Scientist: The target is bacterial phosphomannose isomerase: MGWYDSVDMGGRFQVKRICVNPGASLSLQMHHHRAEHWIVVSGTAQVTCNEKTFLLTENQSTYIPITSVHRLANPGKIPLEIIEVQSGSYLGEDDIERFDDVYGRAEHANEAKIAR

The starting minibinder is: MRRRITDEQAQRIADSFSRYYRSRGARVNLVPLPDPDVGRLFILFVDDRDIAVLIILDDGEVYPAVFRR

A model of the two together, with the target as the first chain:
């Protein structure tokens, strides 16, 4: 399962291009200091934001407020590609809490080590 | 400066990008994306090929990122 990030940086924002393989998902996560916009470039995104889960298709977008617990997943058969715009007072990569895998994914995840 | 760039000024900047692409023959759909922290984020859908994210900062600086789908 591979990730591919494209990164543009500004002082108060960061733009990334994220690709999620068919059937894969990112961890459920939360940020204390940044919000995110997700814009679907291709494919279908399954978005979890707090208590809601919904789909986004090409050219659709959603806003992920600061402190929202959220997950991006690809339920489809083709690669999901999104543009993610992060905004907020602090955009450091250490501003993340992950909630997945309490019971299931610890095995290789090496996920603490993969956070590069 | 007595104040940061207004929403109207930001909209005019985004409109100028739309006009630029249209002058080159492209069909453009400009969509504002409200953001309480950034405030002035726009998406341009250019024909069926390109997506441009425009981030317009409070001082008027523009950070465009263009993606081909």

All the structures and binding effects we discuss are computed, not measured.

The first design is Y63R. The binder's Tyr63, on strand 4, rests against target Phe13. What does arginine do?

Colleague: Predicted affinity rises sharply. Arg63 keeps the Phe13 contact and adds a salt bridge to target Asp8, so it probably supplies both packing and a complementary charge. Binder Asp37 also pairs with target Arg12. This becomes the current lead.

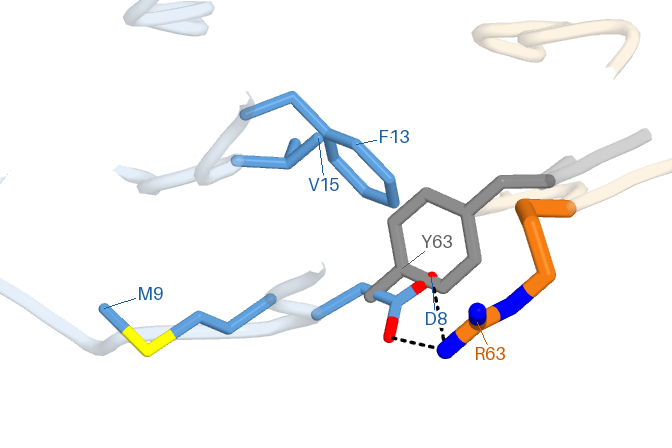
Y63R near target Asp8 and Phe13, with the old side chain gray, the new one orange and target residues blue. Only one of the repeated predictions is pictured each time, with dashes for its possible hydrogen bonds; some don't hold up in repeat predictions, and the text doesn't count them.

Scientist: Next is D35Q+D37E, in a binder loop. Asp35 hydrogen-bonds to target His37 and Ser87, while Asp37 meets target Arg12 and Gly88.

Colleague: The pair is predicted to be very harmful. No reliable bound arrangement emerges, so there are no contacts to explain why.

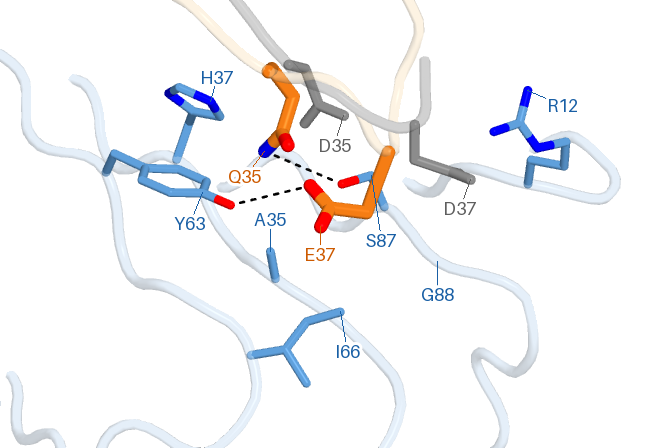
D35Q+D37E near target Arg12, His37 and Ser87.

Scientist: What about L33Q+V53I? Leu33, in the loop, lies against target His37 and Ile39, and Val53, on strand 3, against target Ile83 and Val85.

Colleague: That design is predicted to bind worse. Gln33 only grazes target His37 and Ser61, and Ile53 retains just Ile83. Reduced nonpolar packing may be responsible, but neither mutation can be singled out.

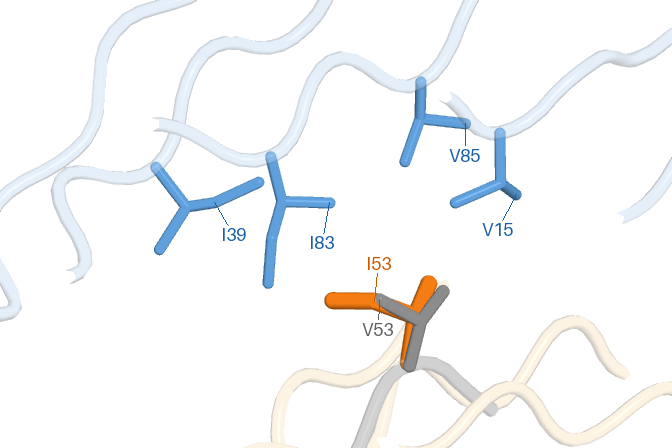
V53I near target Val15, Ile83 and Val85.

Scientist: D37E+P64E changes Asp37, the partner of target Arg12, and Pro64, which sits on strand 4 without a lasting target contact.

Colleague: It is predicted to bind better, and both mutations enter the current lead. Glu37 keeps the salt bridge, adds a backbone hydrogen bond with Arg12, and touches target Ile66 and Ser87. Glu64 makes no consistent contact. Longer reach at 37 might help, but the two effects aren't separated.

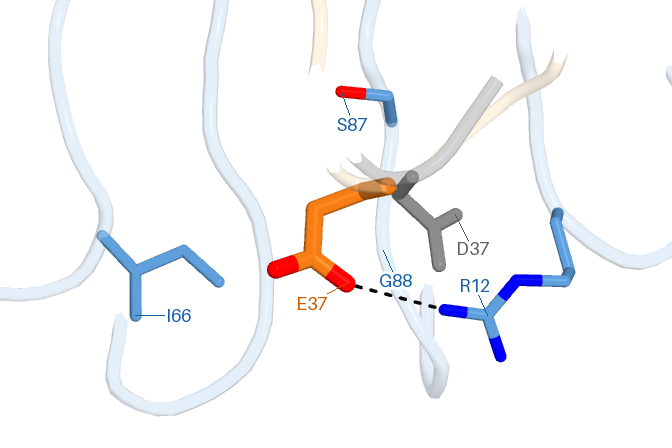
D37E near target Arg12, Ile66 and Ser87.

Scientist: On strand 2, binder Ile43 packs against target Ile39. How does I43R fare?

Colleague: Predicted affinity falls steeply, and the complex has no dependable structure. A long, charged side chain probably fits poorly against this nonpolar spot.

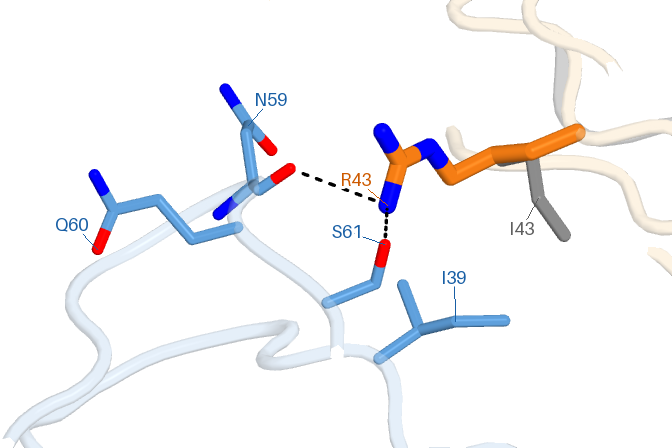
I43R near target Ile39, Asn59 and Ser61.

Scientist: And D35Q alone, replacing the aspartate that bonds to target His37 and Ser87?

Colleague: It is predicted to be harmless, and the current lead stays. Gln35 preserves both hydrogen bonds, suggesting that they need no charge. Binder Glu37 trades its Arg12 salt bridge for a hydrogen bond to target Tyr63. Gln35 and Glu37 are thus tolerated together with Glu64 present, a difference the contacts don't explain.

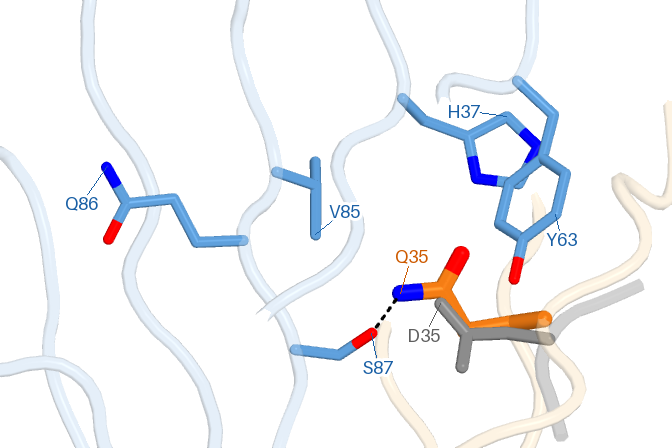
D35Q near target His37, Tyr63 and Ser87.

Scientist: Now E37D+L41D+R63F+F67L. Glu37 and Arg63 pair with target Arg12 and Asp8. Leu41, on strand 2, touches target His37 and Val85, and Phe67, on strand 4, covers target Val7, Val15, Arg17 and Ile83.

Colleague: This is predicted to bind far worse, and the binder can't be placed with confidence. Burying a charge at 41 or losing the salt bridge at 63 could contribute, though the combination obscures the cause.

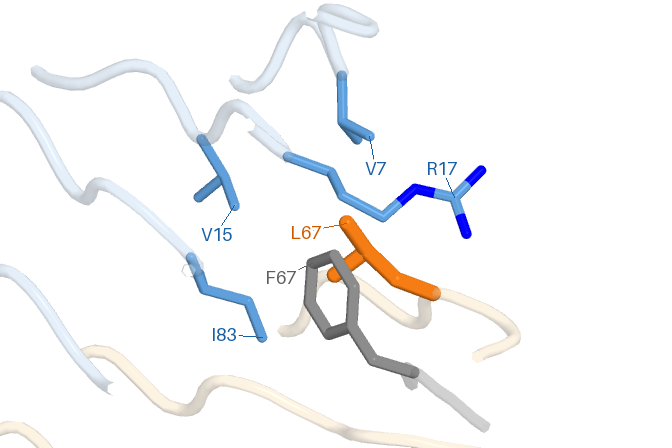
F67L near target Val7, Val15, Arg17 and Ile83.

Scientist: What does E37D do by itself? Glu37 currently reaches target Arg12, Ile66 and Ser87.

Colleague: Predicted affinity holds about level, so the current lead keeps Glu37. Asp37 still pairs with Arg12 and hydrogen-bonds to the backbone of target Gly88. Either acid seems adequate here, which hints that P64E contributed to the earlier gain.

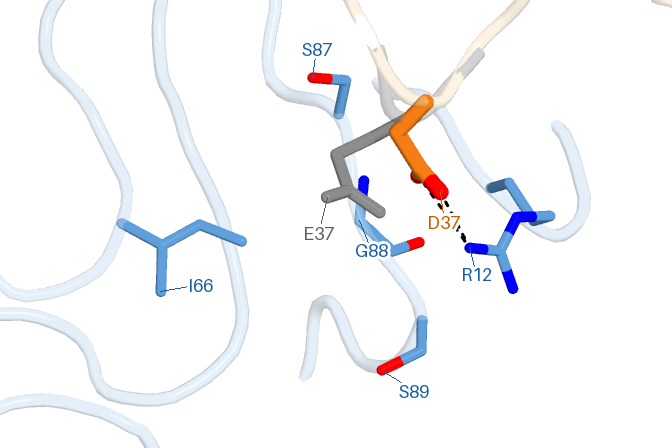
E37D near target Arg12 and Gly88.

Scientist: L41A+F45V alters strand 2, where Leu41 meets target His37 and Val85, and Phe45 meets target Ile39 and Asn59.

Colleague: Together they are predicted to be very harmful. Ala41 loses steady contact, and Val45 merely brushes Asn59. The binder's loop also loses bonds to target Arg12 and Ser87. The smaller side chains probably leave the interface underfilled.

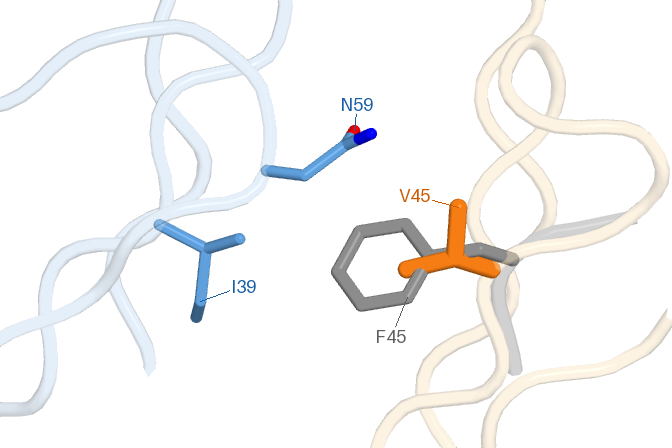
F45V near target Ile39 and Asn59.

Scientist: And L41A+F45M, starting from those same contacts?

Colleague: Again predicted affinity falls a long way, this time without a trustworthy bound structure. Flexible methionine may be a poor substitute for the ring, or Ala41 may be too small.

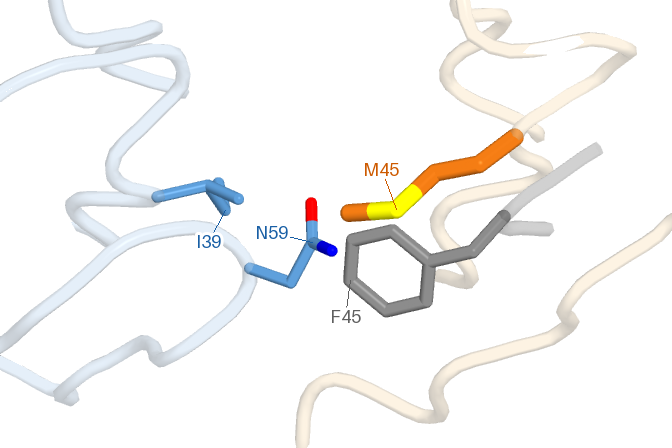
F45M near target Ile39 and Asn59.

Scientist: F45G changes only the ring lying against target Ile39 and Asn59. What happens?

Colleague: The design is predicted to bind much worse. Gly45 makes no lasting contact, so position 45 matters in its own right. Lost packing is the likely reason, and glycine may also loosen the strand.

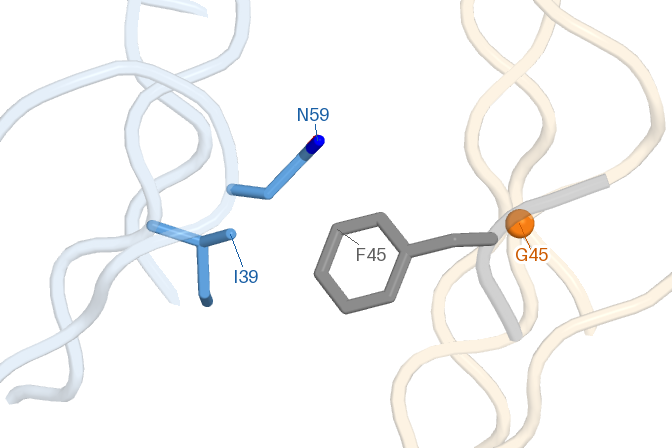
F45G near target Ile39 and Asn59.

Scientist: How about E37D+F67L? Glu37 pairs with target Arg12, and Phe67 spans target Val7, Val15, Arg17 and Ile83.

Colleague: Predicted affinity falls. Asp37 keeps the salt bridge, while Leu67 loses Val15 but retains the other partners. Since E37D alone changes little, the likely cause is that leucine covers this patch less fully than a ring.

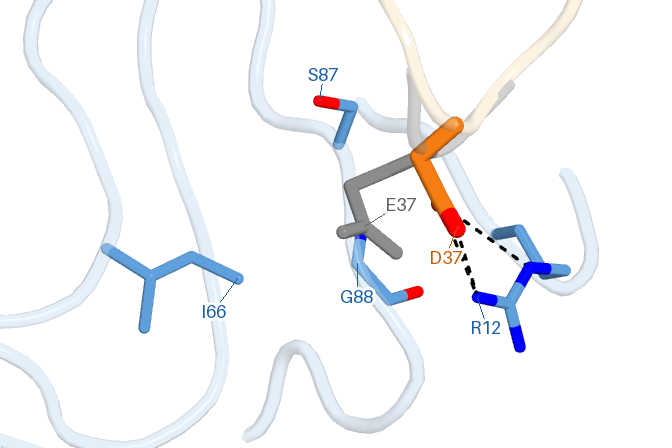
E37D near target Arg12, Ser87 and Gly88.

Scientist: Next comes E37D+L41A+R63K+R69K. Glu37 meets target Arg12, Leu41 target His37 and Val85, and Arg63 target Asp8 and Phe13. The binder's terminal Arg69 bonds to target Glu58, Asn59 and the Val41 backbone.

Colleague: That set is predicted to be strongly harmful. Asp37 loses Arg12, Ala41 has no stable partner, and Lys63 touches target Met9 instead of Asp8 and Phe13. Lys69 keeps everything but the backbone bond. Preserving charge evidently doesn't guarantee a salt bridge, though no single mutation can take the blame.

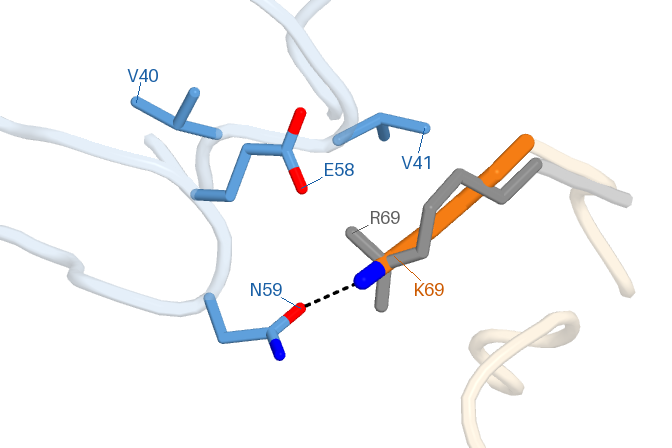
R69K near target Val41, Glu58 and Asn59.

Scientist: I43L+F67Q changes the isoleucine on target Ile39 and the ring over target Val7, Val15, Arg17 and Ile83. What follows?

Colleague: A large fall in predicted affinity. Leu43 still touches Ile39, but Gln67 retains only Ile83, and binder Arg69 loses its salt bridge to target Glu58. I suspect the polar amide suits this largely nonpolar patch poorly, although I43L may contribute.

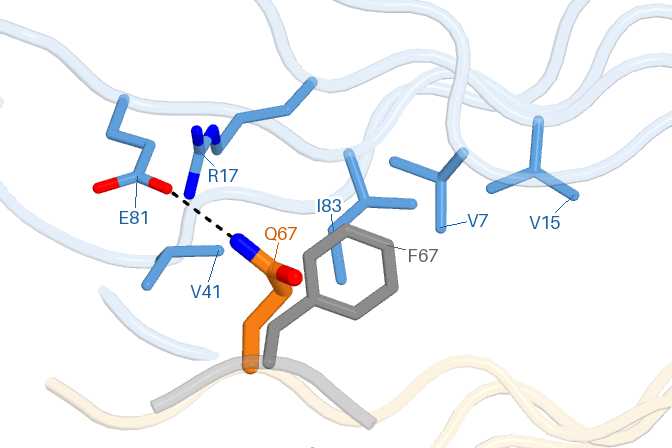
F67Q near target Val15, Arg17 and Ile83.

Scientist: Consider D35Q+V38G+I43V+V53I. In the loop, Asp35 bonds to target His37 and Ser87, and Val38 touches Ser87. On the strands, Ile43 meets target Ile39 and Val53 meets target Ile83.

Colleague: The combination is predicted to be helpful and becomes the current lead. Ile53 reaches target Val15, Ile83 and Val85, Val43 keeps Ile39, Gln35 bonds to Ser87, and Gly38 skims target Phe13. Binder Glu37 gains a hydrogen bond to target Tyr63, while the salt bridges to target Arg12 and Asp8 disappear. Fuller packing and a more flexible loop may outweigh those losses, but the credit belongs to the set.

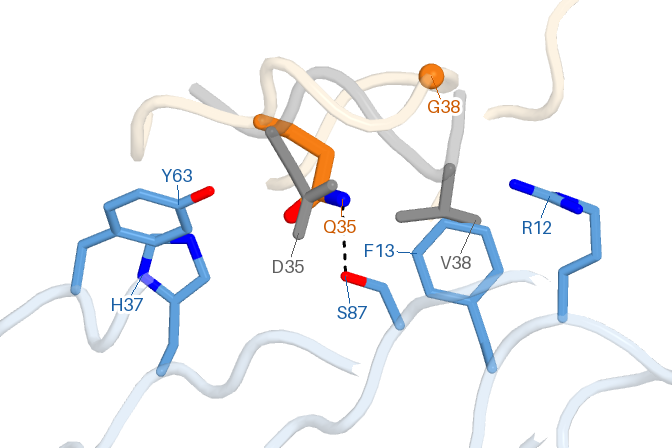
D35Q+V38G near target Phe13, His37 and Ser87.

Scientist: Binder Leu33 rests on target His37 and Ile39. What does L33E do?

Colleague: It is predicted to bind far worse. Glu33 forms hydrogen bonds to target His37 and Ser61, but binder Pro34 loses its backbone bond to His37, and Gln35 its bond to target Ser87. Accommodating a charge beside Ile39 probably shifts the loop.

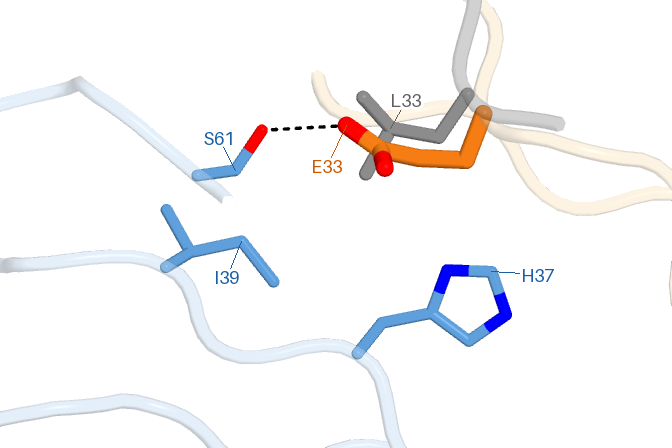
L33E near target His37, Ile39 and Ser61.

Scientist: R19E+L33Q replaces the same leucine, along with Arg19, a residue on the binder's helix with no regular target contact.

Colleague: Predicted affinity is about unchanged, and the current lead stands. Glu19 also lacks a steady partner, and Gln33 lightly touches target His37 and Ser61. A new contact between binder Pro34 and target Tyr63 may compensate for the lost packing.

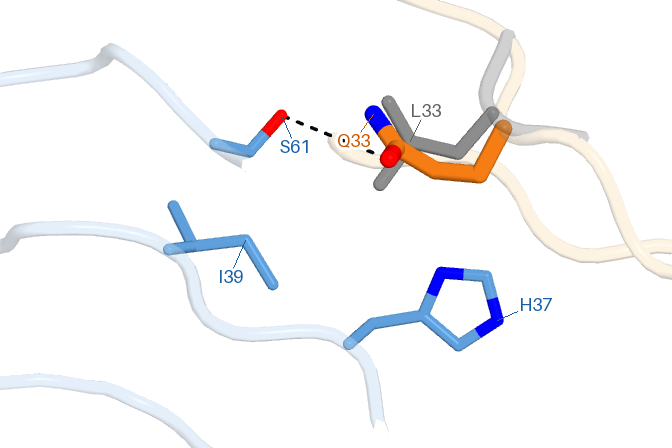
L33Q near target His37, Ile39 and Ser61.

Scientist: And L33Q alone, at that contact with target His37 and Ile39?

Colleague: It is predicted to be harmless, though it isn't carried forward. Gln33 lies against His37, and binder Pro34 again meets target Tyr63. Glutamine resembles glutamate in size, so charge is the likely problem with L33E. The contacts don't settle why L33Q+V53I fares worse in the earlier background.

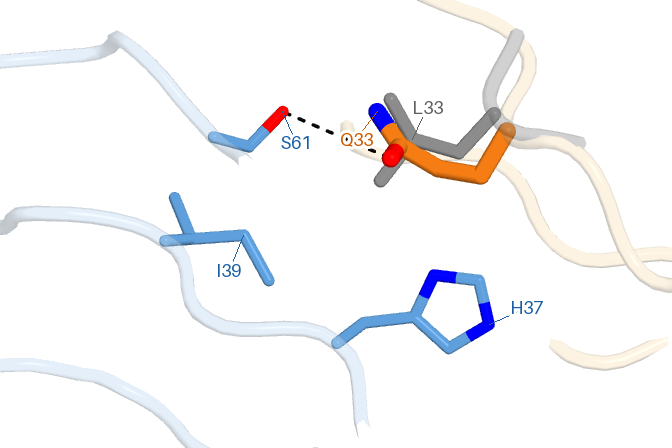
L33Q beside target His37, Ile39 and Ser61.

Scientist: What about E37D+I53V? Glu37 now touches target Arg12, Ala35, Tyr63 and Ile66, and Ile53 covers target Val15, Ile83 and Val85.

Colleague: This design is predicted to bind worse. Asp37 has no persistent contact, Val53 retains only Val85, and binder Val43 loses target Ile39. Both shorter side chains seem to lack reach here, so E37D's earlier neutrality may no longer apply.

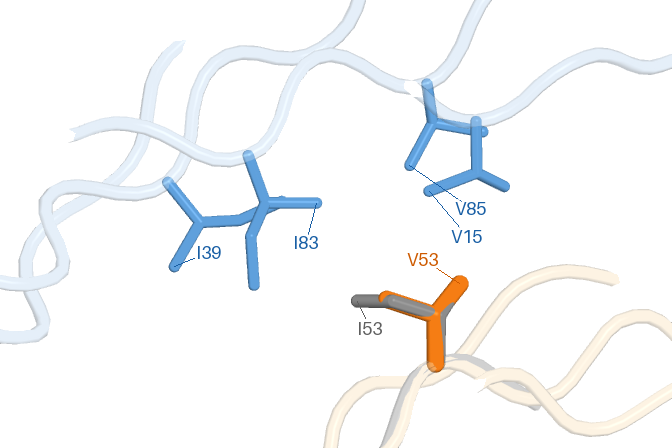
I53V near target Val15, Ile83 and Val85.

Scientist: Which design is best overall?

Colleague: The current lead, carrying D35Q+D37E+V38G+I43V+V53I+Y63R+P64E. It is predicted to bind far better than the start, with a confidently modelled interface.

Its sequence is: MRRRITDEQAQRIADSFSRYYRSRGARVNLVPLPQPEGGRLFVLFVDDRDIAILIILDDGEVREAVFRR

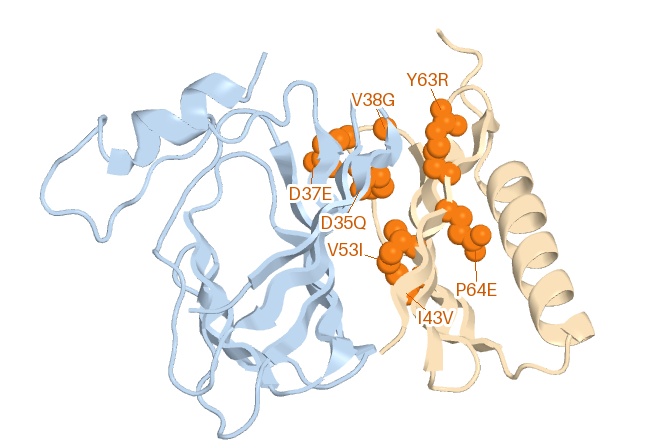
The final complex, with the target pale blue, the binder pale orange and side chains that differ from the start as orange spheres.

Scientist: So what does this target want from a binder?

Colleague: The predictions favor a nonpolar sheet face laid against the target's strands. They favor rings at binder positions 45, over target Ile39 and Asn59, and 67, over target Val15, Arg17 and Ile83. The binder's Leu41, Val43, Ile51, Ile53, Ile55 and Leu57 fill out that face, although the evidence for 41 and 53 comes only from combined mutations, and 51, 55 and 57 are never varied.

Around it, they favor polar side chains with reach. Binder position 63 prefers arginine to tyrosine, even though it ends up against target Met9 without its salt bridge. Position 35 takes aspartate or glutamine to bond to target Ser87, Glu37 reaches target Arg12 and Tyr63, and Arg69 engages target Glu58 and Asn59.

They argue against arginine at 43, glutamate at 33, shrinking the rings at 45 and 67, and probably a small or charged residue at 41. Overall, they favor preserving nonpolar coverage first and judging loop mutations in context, since the same change can behave differently in a different lead.